User: Which surface of this acyltransferase does the 76-residue minibinder cover?

Target: MKVHGPTELSASTHLGRNVNFNGLRVNGTGTLRIGDNFHSGEDCLIVTQNHRYHGEALPYDANYDLLPVTVGDNVWFGSRVTVLGGVTIGEGAIVQAASCVVKDVPAGAIVGGHPASQFSERDMAHYERLKSEDRFH

Starting binder: DEKKLKKEYKEILKKYKGIVVPIVLKSDKNILLIGAENGDLDLTDLFEDLKKLANKYGPSKIVFFASKKDMEKYLQ

Backbone model:
């Protein structure tokens, strides 16, 4: 793990190898798993819990729903990406800068916006060749 | 036990020379880490050690900086 900007992780965070942060905060104690060769831009946020709004108080009660997040290998986040709890981001996905991920991202997908949606994809033959040759940055 | 947490935290940091650390307060449940002035330092083993400490005493956040300058901005 290498850090090139302010990074706040939880004790429930599990990292693969060759993980690089230019700045990322984890909010909550829900499980976060990040695979190998992950790179983040600056000022990213991953949310792993919500306040319980269906309980005993408004606007929410003192309880939290834990919402785990899983990020696959070889994923790249642009700067200021937000990921909401309970999503899986498939290997090789690219999340465009300033996007908000609210649902699962397929492997190799390139997504952007708020809410983020797929607008492109990796050349998977090229991606699989680089992966098979261990060509990681 | 805040005193125990601070003692064990300082012992962990002795393994990783060149790291400067603010005092961790139990009420904040934060562990603050000041990285060396080289952002290429591999912090994996340090992070694993800090996770063990957090699981034992209950800190919820483990914070890293790439430089002393970034740490000073954060602590203002």

Reply: It covers the target's N-terminal stretch, roughly Met1 to Leu15. The binder's second strand pairs with the backbone of target Thr7 and Leu9, while its second helix and the preceding loop lie against neighbouring residues. All structures and outcomes here are computed predictions, untested by experiment.

User: Binder Asp42, in that loop, hydrogen-bonds to the backbone of target Met1. What does Asp42→Val do?

Reply: It is predicted to diminish binding. Valine makes no lasting contact, and the bond from binder Gly39 to target His4 also disappears, suggesting that aspartate helps position the loop.

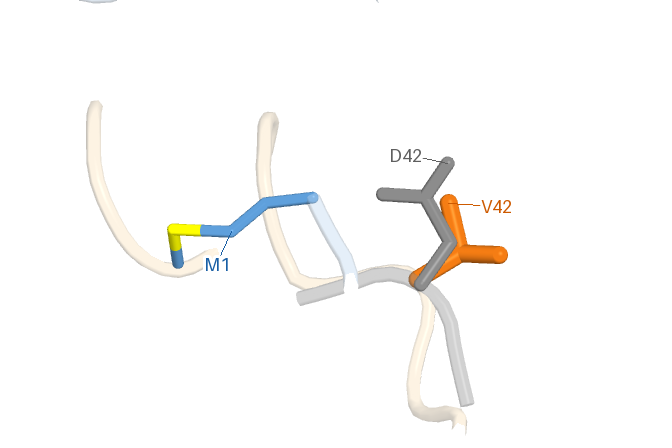
Asp42→Val near target Met1, with the old side chain gray, the new one orange and target residues blue. Dashes in these pictures mark polar contacts in a single prediction; the text goes by what most predictions agree on, which may be fewer bonds.

User: And Leu41→Ser/Pro59→Val? Both sit in loops, the leucine grazing target Met1 and Lys2, the proline Ala11.

Reply: This candidate is predicted to boost binding and becomes the parent sequence, the basis for further mutations. Its contacts are unchanged and don't explain the gain.

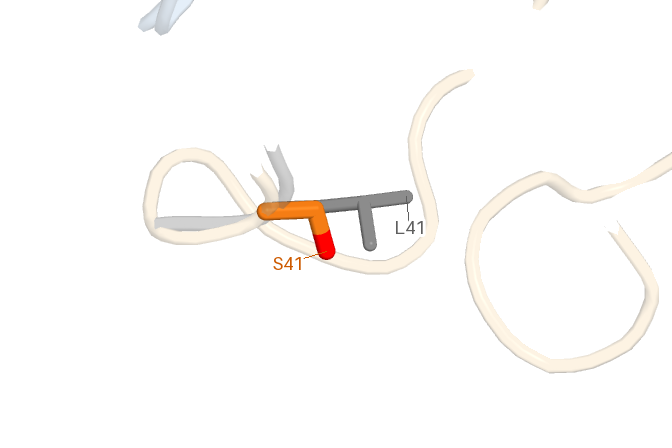
The binder's Leu41→Ser mutation.

User: Ser60, in a loop, shares a backbone hydrogen bond with target Ala11. What about Ser60→Ala?

Reply: Predicted binding holds level, so the parent stays. Alanine only brushes target Leu9, Ser10 and Ala11, so that bond seems dispensable.

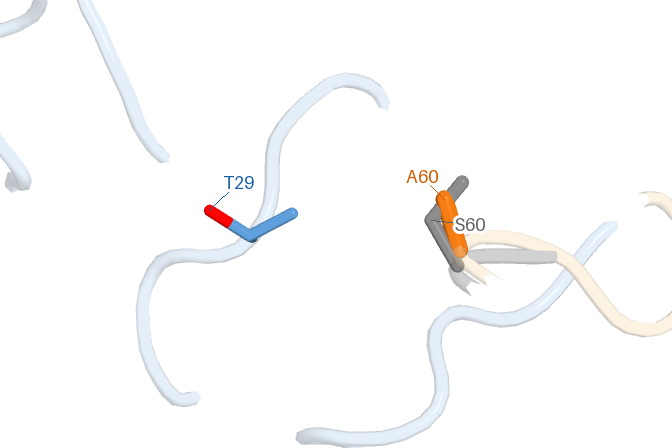
Ser60→Ala near target Thr29.

User: Gly39 bonds through its backbone to target His4. How does Gly39→Asn fare?

Reply: Binding is expected to stay much the same, and the mutation is set aside. Asparagine has no persistent contact, suggesting this bond alone matters little.

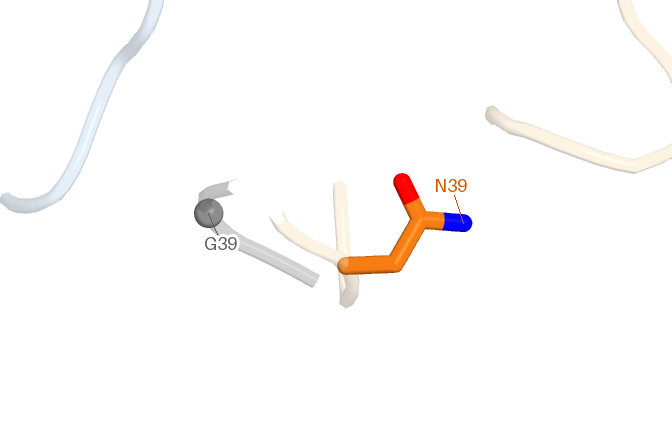
Gly39→Asn, with the old binder laid onto the new pose.

User: What about Gly39→Ala at the same contact?

Reply: Again no real change is predicted, and glycine stays. Alanine rests against target His4, perhaps trading the hydrogen bond for a little packing.

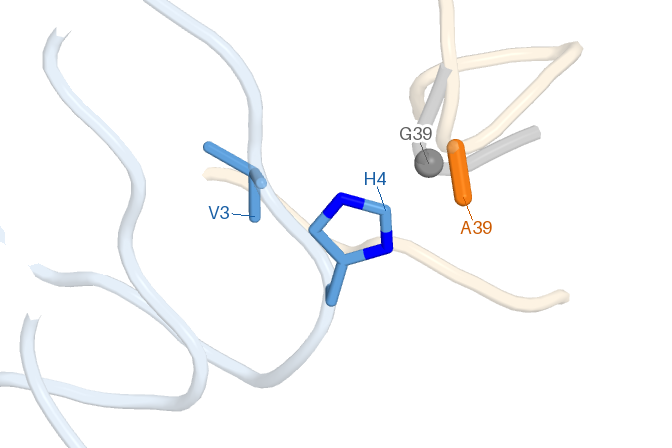
Gly39→Ala beside target Val3 and His4.

User: Consider Asp40→Gln/Phe47→Thr/Asp70→Val. The loop's Asp40 grazes target Lys2 and His4; Phe47, on the second helix, nestles among target Met1, Leu9, Thr13 and Leu15; Asp70, on the third, meets target Pro6.

Reply: The trio is predicted to diminish binding sharply and is dropped. Gln40 and Val70 keep the old contacts, but Thr47 reaches only target Met1, which binder Leu43 stops packing against. Binder Phe64 and Tyr74 gain contacts with target Leu9 and Glu8, respectively. Removing the aromatic ring from a largely hydrophobic patch is the likeliest cost, though it isn't isolated.

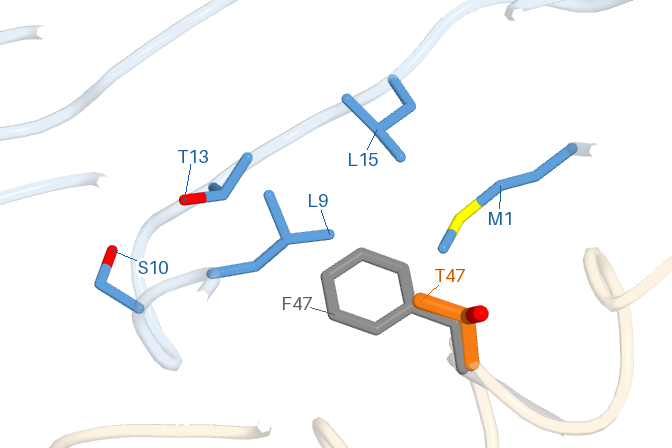
Phe47→Thr among target Met1, Leu9, Ser10, Thr13 and Leu15.

User: What of Tyr9→His/Ala36→Val/Glu37→Lys? These binder residues, in the first helix and a loop, have no regular target contact.

Reply: Together they are predicted to boost binding, giving a new parent sequence. The replacements don't engage the target either, and binder Ser60 loses its backbone bond to target Ala11, so the contacts offer no explanation.

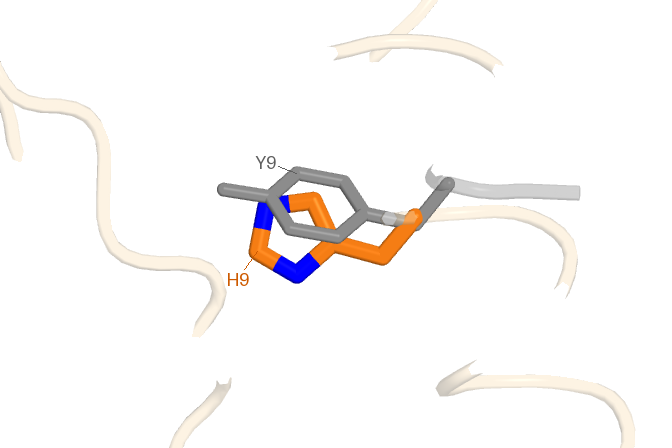
The binder's Tyr9→His mutation.

User: And Ser60→Leu/Phe64→Trp? Ser60 now skims target Leu9 to Ala11, while the strand's Phe64 lies against target Met1 and Val3 and pairs with Thr7's backbone.

Reply: Modelled binding hardly moves, so neither is kept. Tryptophan preserves those contacts and adds packing against target Thr7, while leucine stays peripheral. There appears to be room for a larger ring.

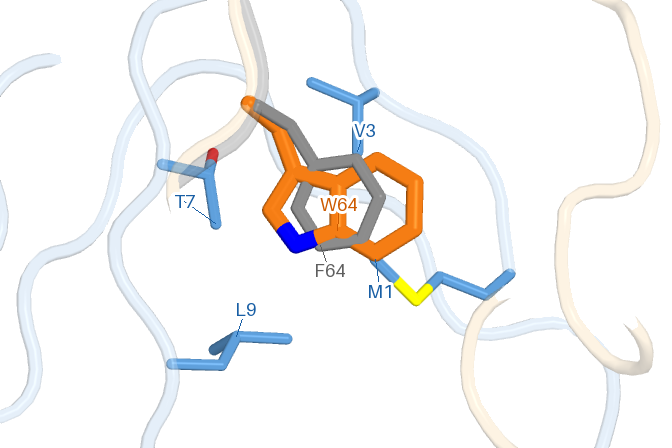
Phe64→Trp with target Met1, Val3, Thr7 and Leu9.

User: What if that lightly touching serine changes alone, as Ser60→Asp?

Reply: The prediction is about level with the parent, which stays. Aspartate regains the backbone bond to target Ala11 and leans on Thr29, apparently to little effect.

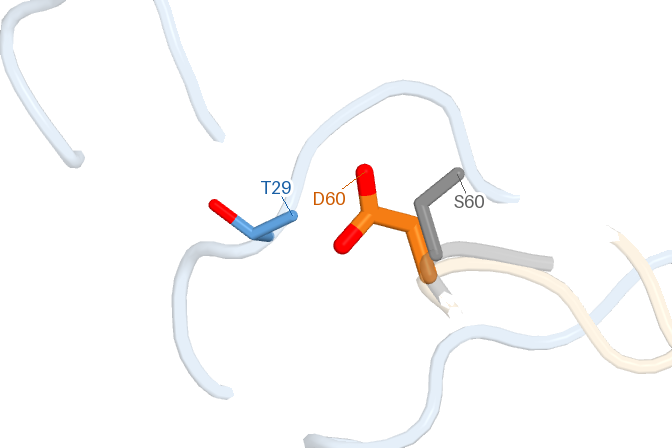
Ser60→Asp near target Thr29.

User: And Ser60→Thr?

Reply: It too leaves predicted binding similar and isn't adopted. Threonine makes the same two contacts as aspartate, suggesting that charge matters little here.

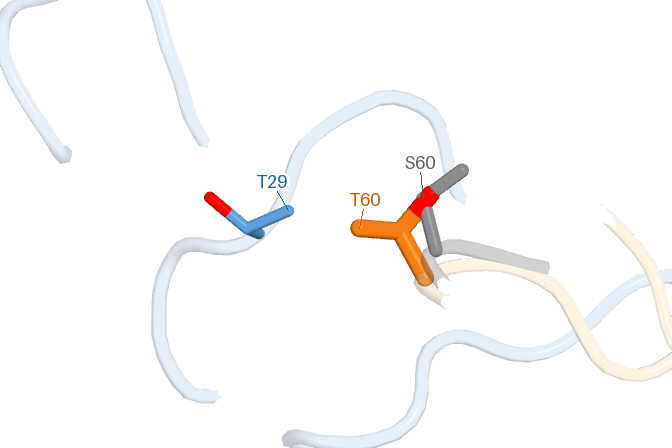
Ser60→Thr near target Thr29.

User: Asn55, on the second helix, just reaches target Ala11. What does Asn55→Ile do?

Reply: No appreciable shift in binding is predicted, so asparagine remains. Isoleucine touches just as lightly, probably too near the rim to matter, although binder Ala66 gains contact with target Val3.

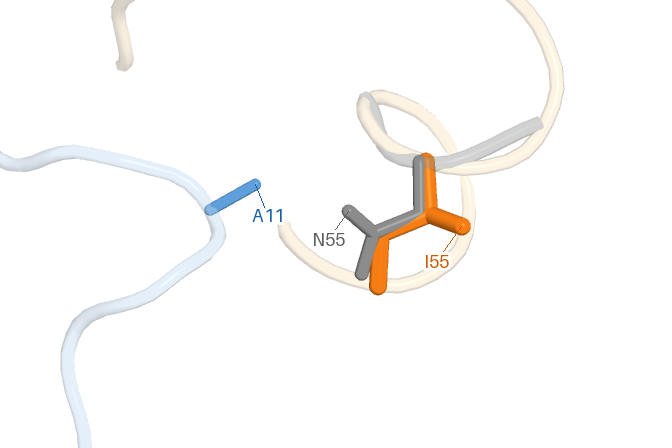
Asn55→Ile beside target Ala11.

User: Ala66 sits in a loop against target His4. How about Ala66→Ser?

Reply: Expected binding is essentially unchanged, as is the parent. Serine keeps the packing and adds a hydrogen bond to that histidine's backbone, which may only repay the cost of taking its hydroxyl out of water.

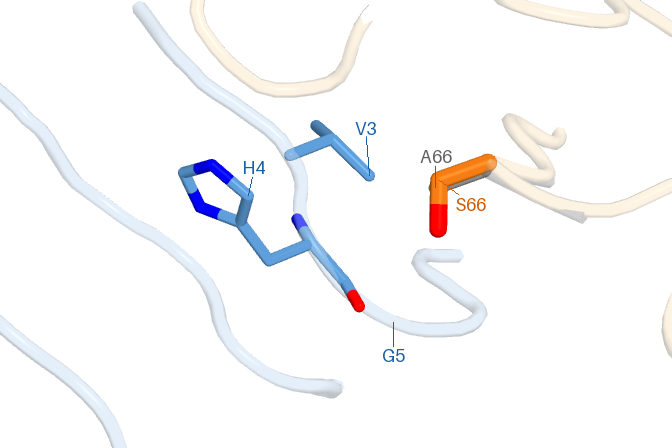
Ala66→Ser with target Val3, His4 and Gly5.

User: What about Phe47→Asn/Tyr74→Val? Phe47 covers the hydrophobic patch, and Tyr74, on the third helix, grazes target Glu8.

Reply: This pair is predicted to diminish binding and is discarded. Asn47 retains only target Met1, Val74 brushes target Pro6, and binder Phe65 loses its packing there. Once more, a small polar residue at 47 probably leaves the patch poorly covered, though the other mutation may contribute.

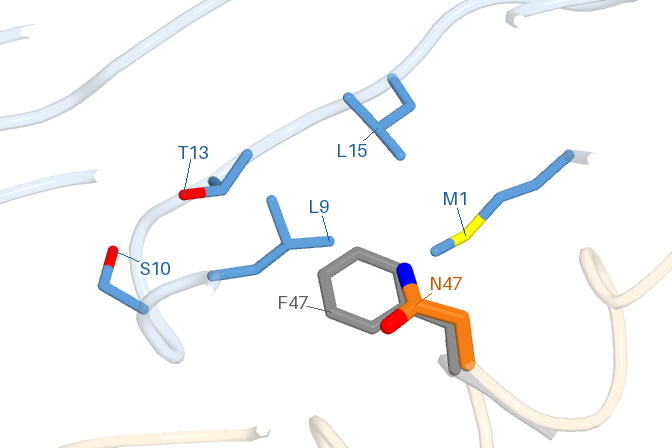
Phe47→Asn among target Met1, Leu9, Ser10, Thr13 and Leu15.

User: Ser41 lightly touches target Met1 and Lys2, and Val59 target Ala11. What happens on reverting them, Ser41→Leu/Val59→Pro?

Reply: The reversal is predicted to diminish binding, so serine and valine stay. Contacts again look alike. The pair may act through loop shape or solvent exposure, and neither residue can be credited separately.

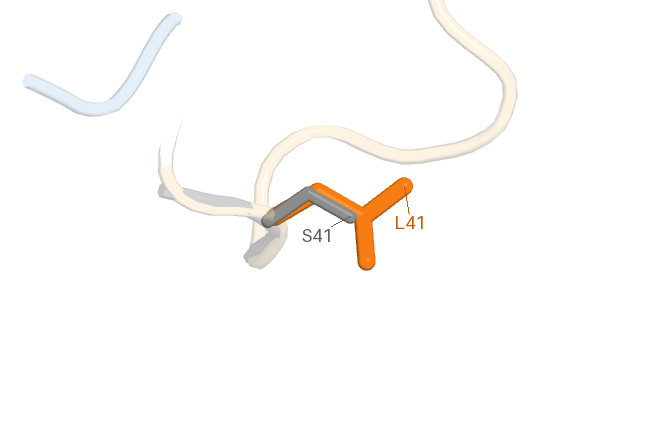
The binder's Ser41→Leu mutation.

User: And Lys51→Arg/Ala54→Leu, on the second helix? Lys51 presses against target Ala11 and bonds to Thr13's backbone, while Ala54 skims target Ala11.

Reply: These mutations are predicted to diminish binding and aren't retained. Both new side chains lie against target Ala11, and binder Asn55 and Ser60 gain bonds to its backbone, but the bond to target Thr13 goes. That loss, or crowding from the extra bulk, may outweigh the additions.

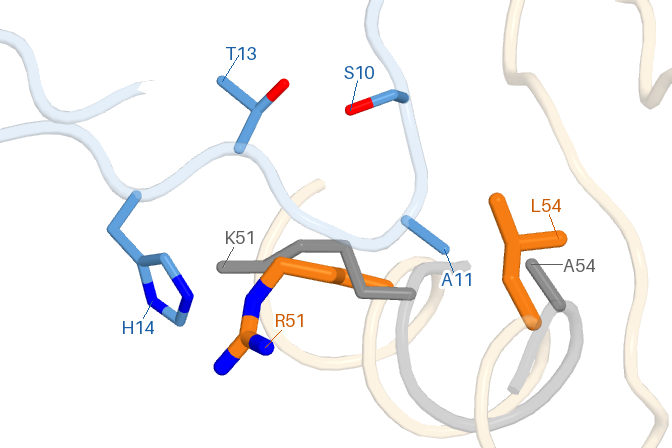
Lys51→Arg/Ala54→Leu with target Ser10, Ala11, Thr13 and His14.

User: How does Gly39→Asn/Asp70→Thr compare? The old residues contact target His4 and Pro6, respectively.

Reply: The combination is predicted to diminish binding, leaving the parent in place. Asn39 rests on target His4, binder Asp40 loses a hydrogen bond it had to that histidine, and Thr70 disengages. Since Gly39→Asn alone was neutral in an earlier parent, position 70 or the pairing is the likelier cause.

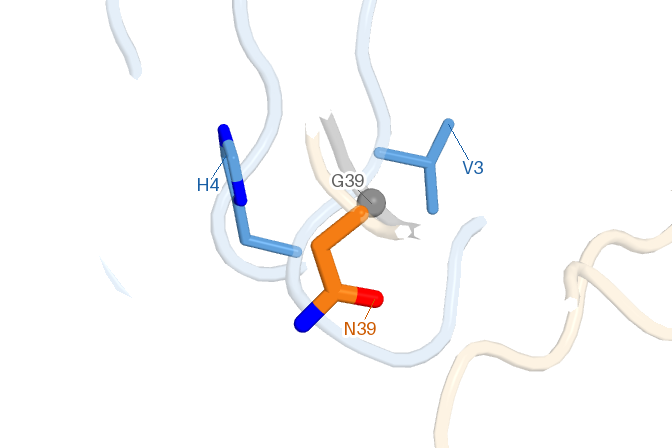
Gly39→Asn beside target Val3 and His4.

User: What of Ser60→Met/Ala66→Tyr, changing the serine that skims target Leu9 to Ala11 and the alanine against target His4?

Reply: This candidate is predicted to diminish binding and is passed over. Methionine meets target Thr29, and tyrosine still meets His4. Position 60 has tolerated varied residues, so tyrosine's bulk is the more plausible problem.

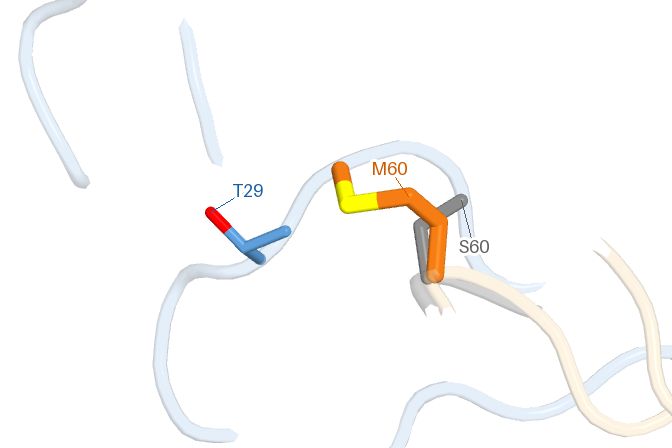
Ser60→Met near target Thr29.

User: Gly35, in the binder's first strand, makes no sustained target contact. What does Gly35→Leu do?

Reply: It is predicted to boost binding and joins the parent sequence. Leucine also stays off the target, so contacts don't account for this. It may steady the fold, since glycine is flexible and generally suits strands poorly.

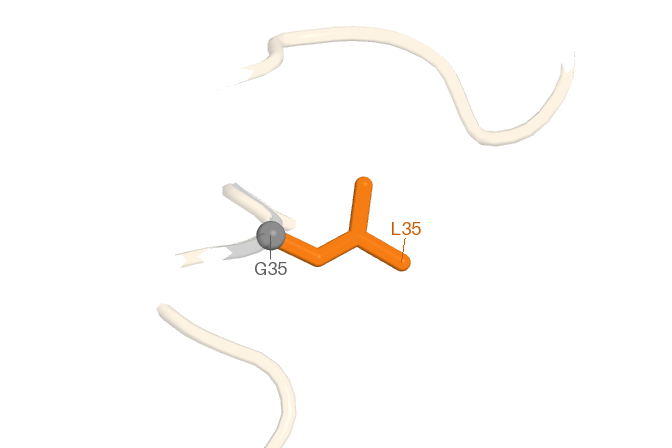
The binder's Gly35→Leu mutation.

User: Ile62, in the second strand, pairs backbone to backbone with target Leu9. And Ile62→Thr?

Reply: The mutation is predicted to diminish binding, so isoleucine stays. The backbone bond survives, leaving the drop unexplained by contacts. A smaller, more polar side chain might weaken the packing that supports the strand.

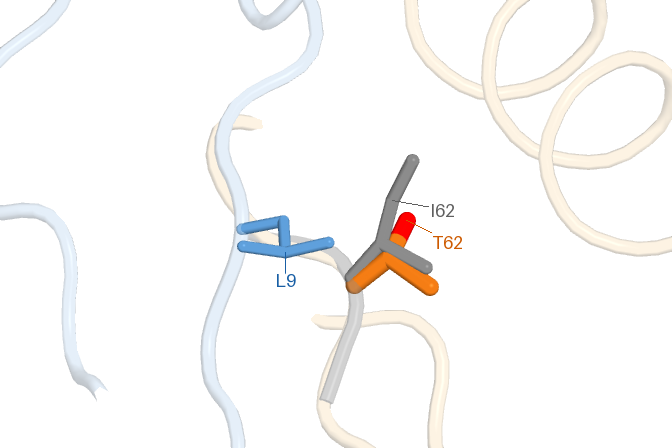
Ile62→Thr beside target Leu9.

User: Which design comes out best overall?

Reply: The one carrying Tyr9→His/Gly35→Leu/Ala36→Val/Glu37→Lys/Leu41→Ser/Pro59→Val, a set predicted to boost binding greatly over the start.

Its sequence: DEKKLKKEHKEILKKYKGIVVPIVLKSDKNILLILVKNGDSDLTDLFEDLKKLANKYGVSKIVFFASKKDMEKYLQ

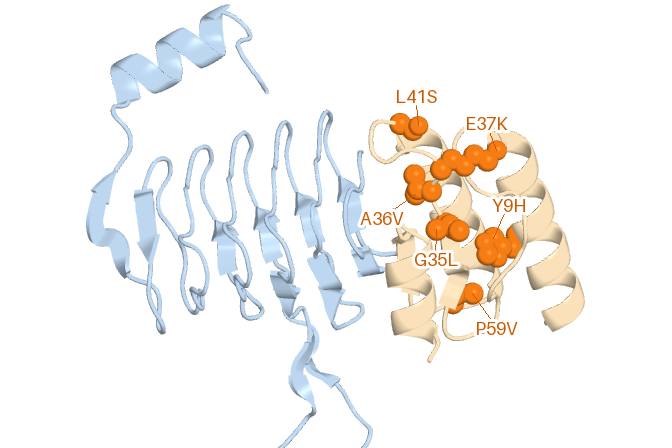
The final complex, with the target pale blue, the binder pale orange and side chains that differ from the start as orange spheres.

User: What does this target want from a binder?

Reply: The predictions favor a paired strand flanked by hydrophobic packing. Binder Ile62 and Phe64 bond to the backbone of target Leu9 and Thr7, and binder Lys61 forms a salt bridge with target Glu8. Binder Leu43 and Phe64 cover target Met1 and Val3, while binder Phe47 spans target Met1, Leu9, Thr13 and Leu15. Aromatic rings appear to suit 47 and 64, and a hydrophobic side chain 62.

Around that core, they favor keeping the binder's polar anchors: Asp42 and Thr44 on the backbone of target Met1, and Lys51 on that of target Thr13. Binder position 60 is permissive, and extra contacts there bring no predicted benefit. Valine at 42 and threonine at 62 are disfavored, as probably are small polar residues at 47 and bulk at 66. Every predicted gain comes from positions with little or no target contact, which argues for preserving the interface and refining the scaffold behind it.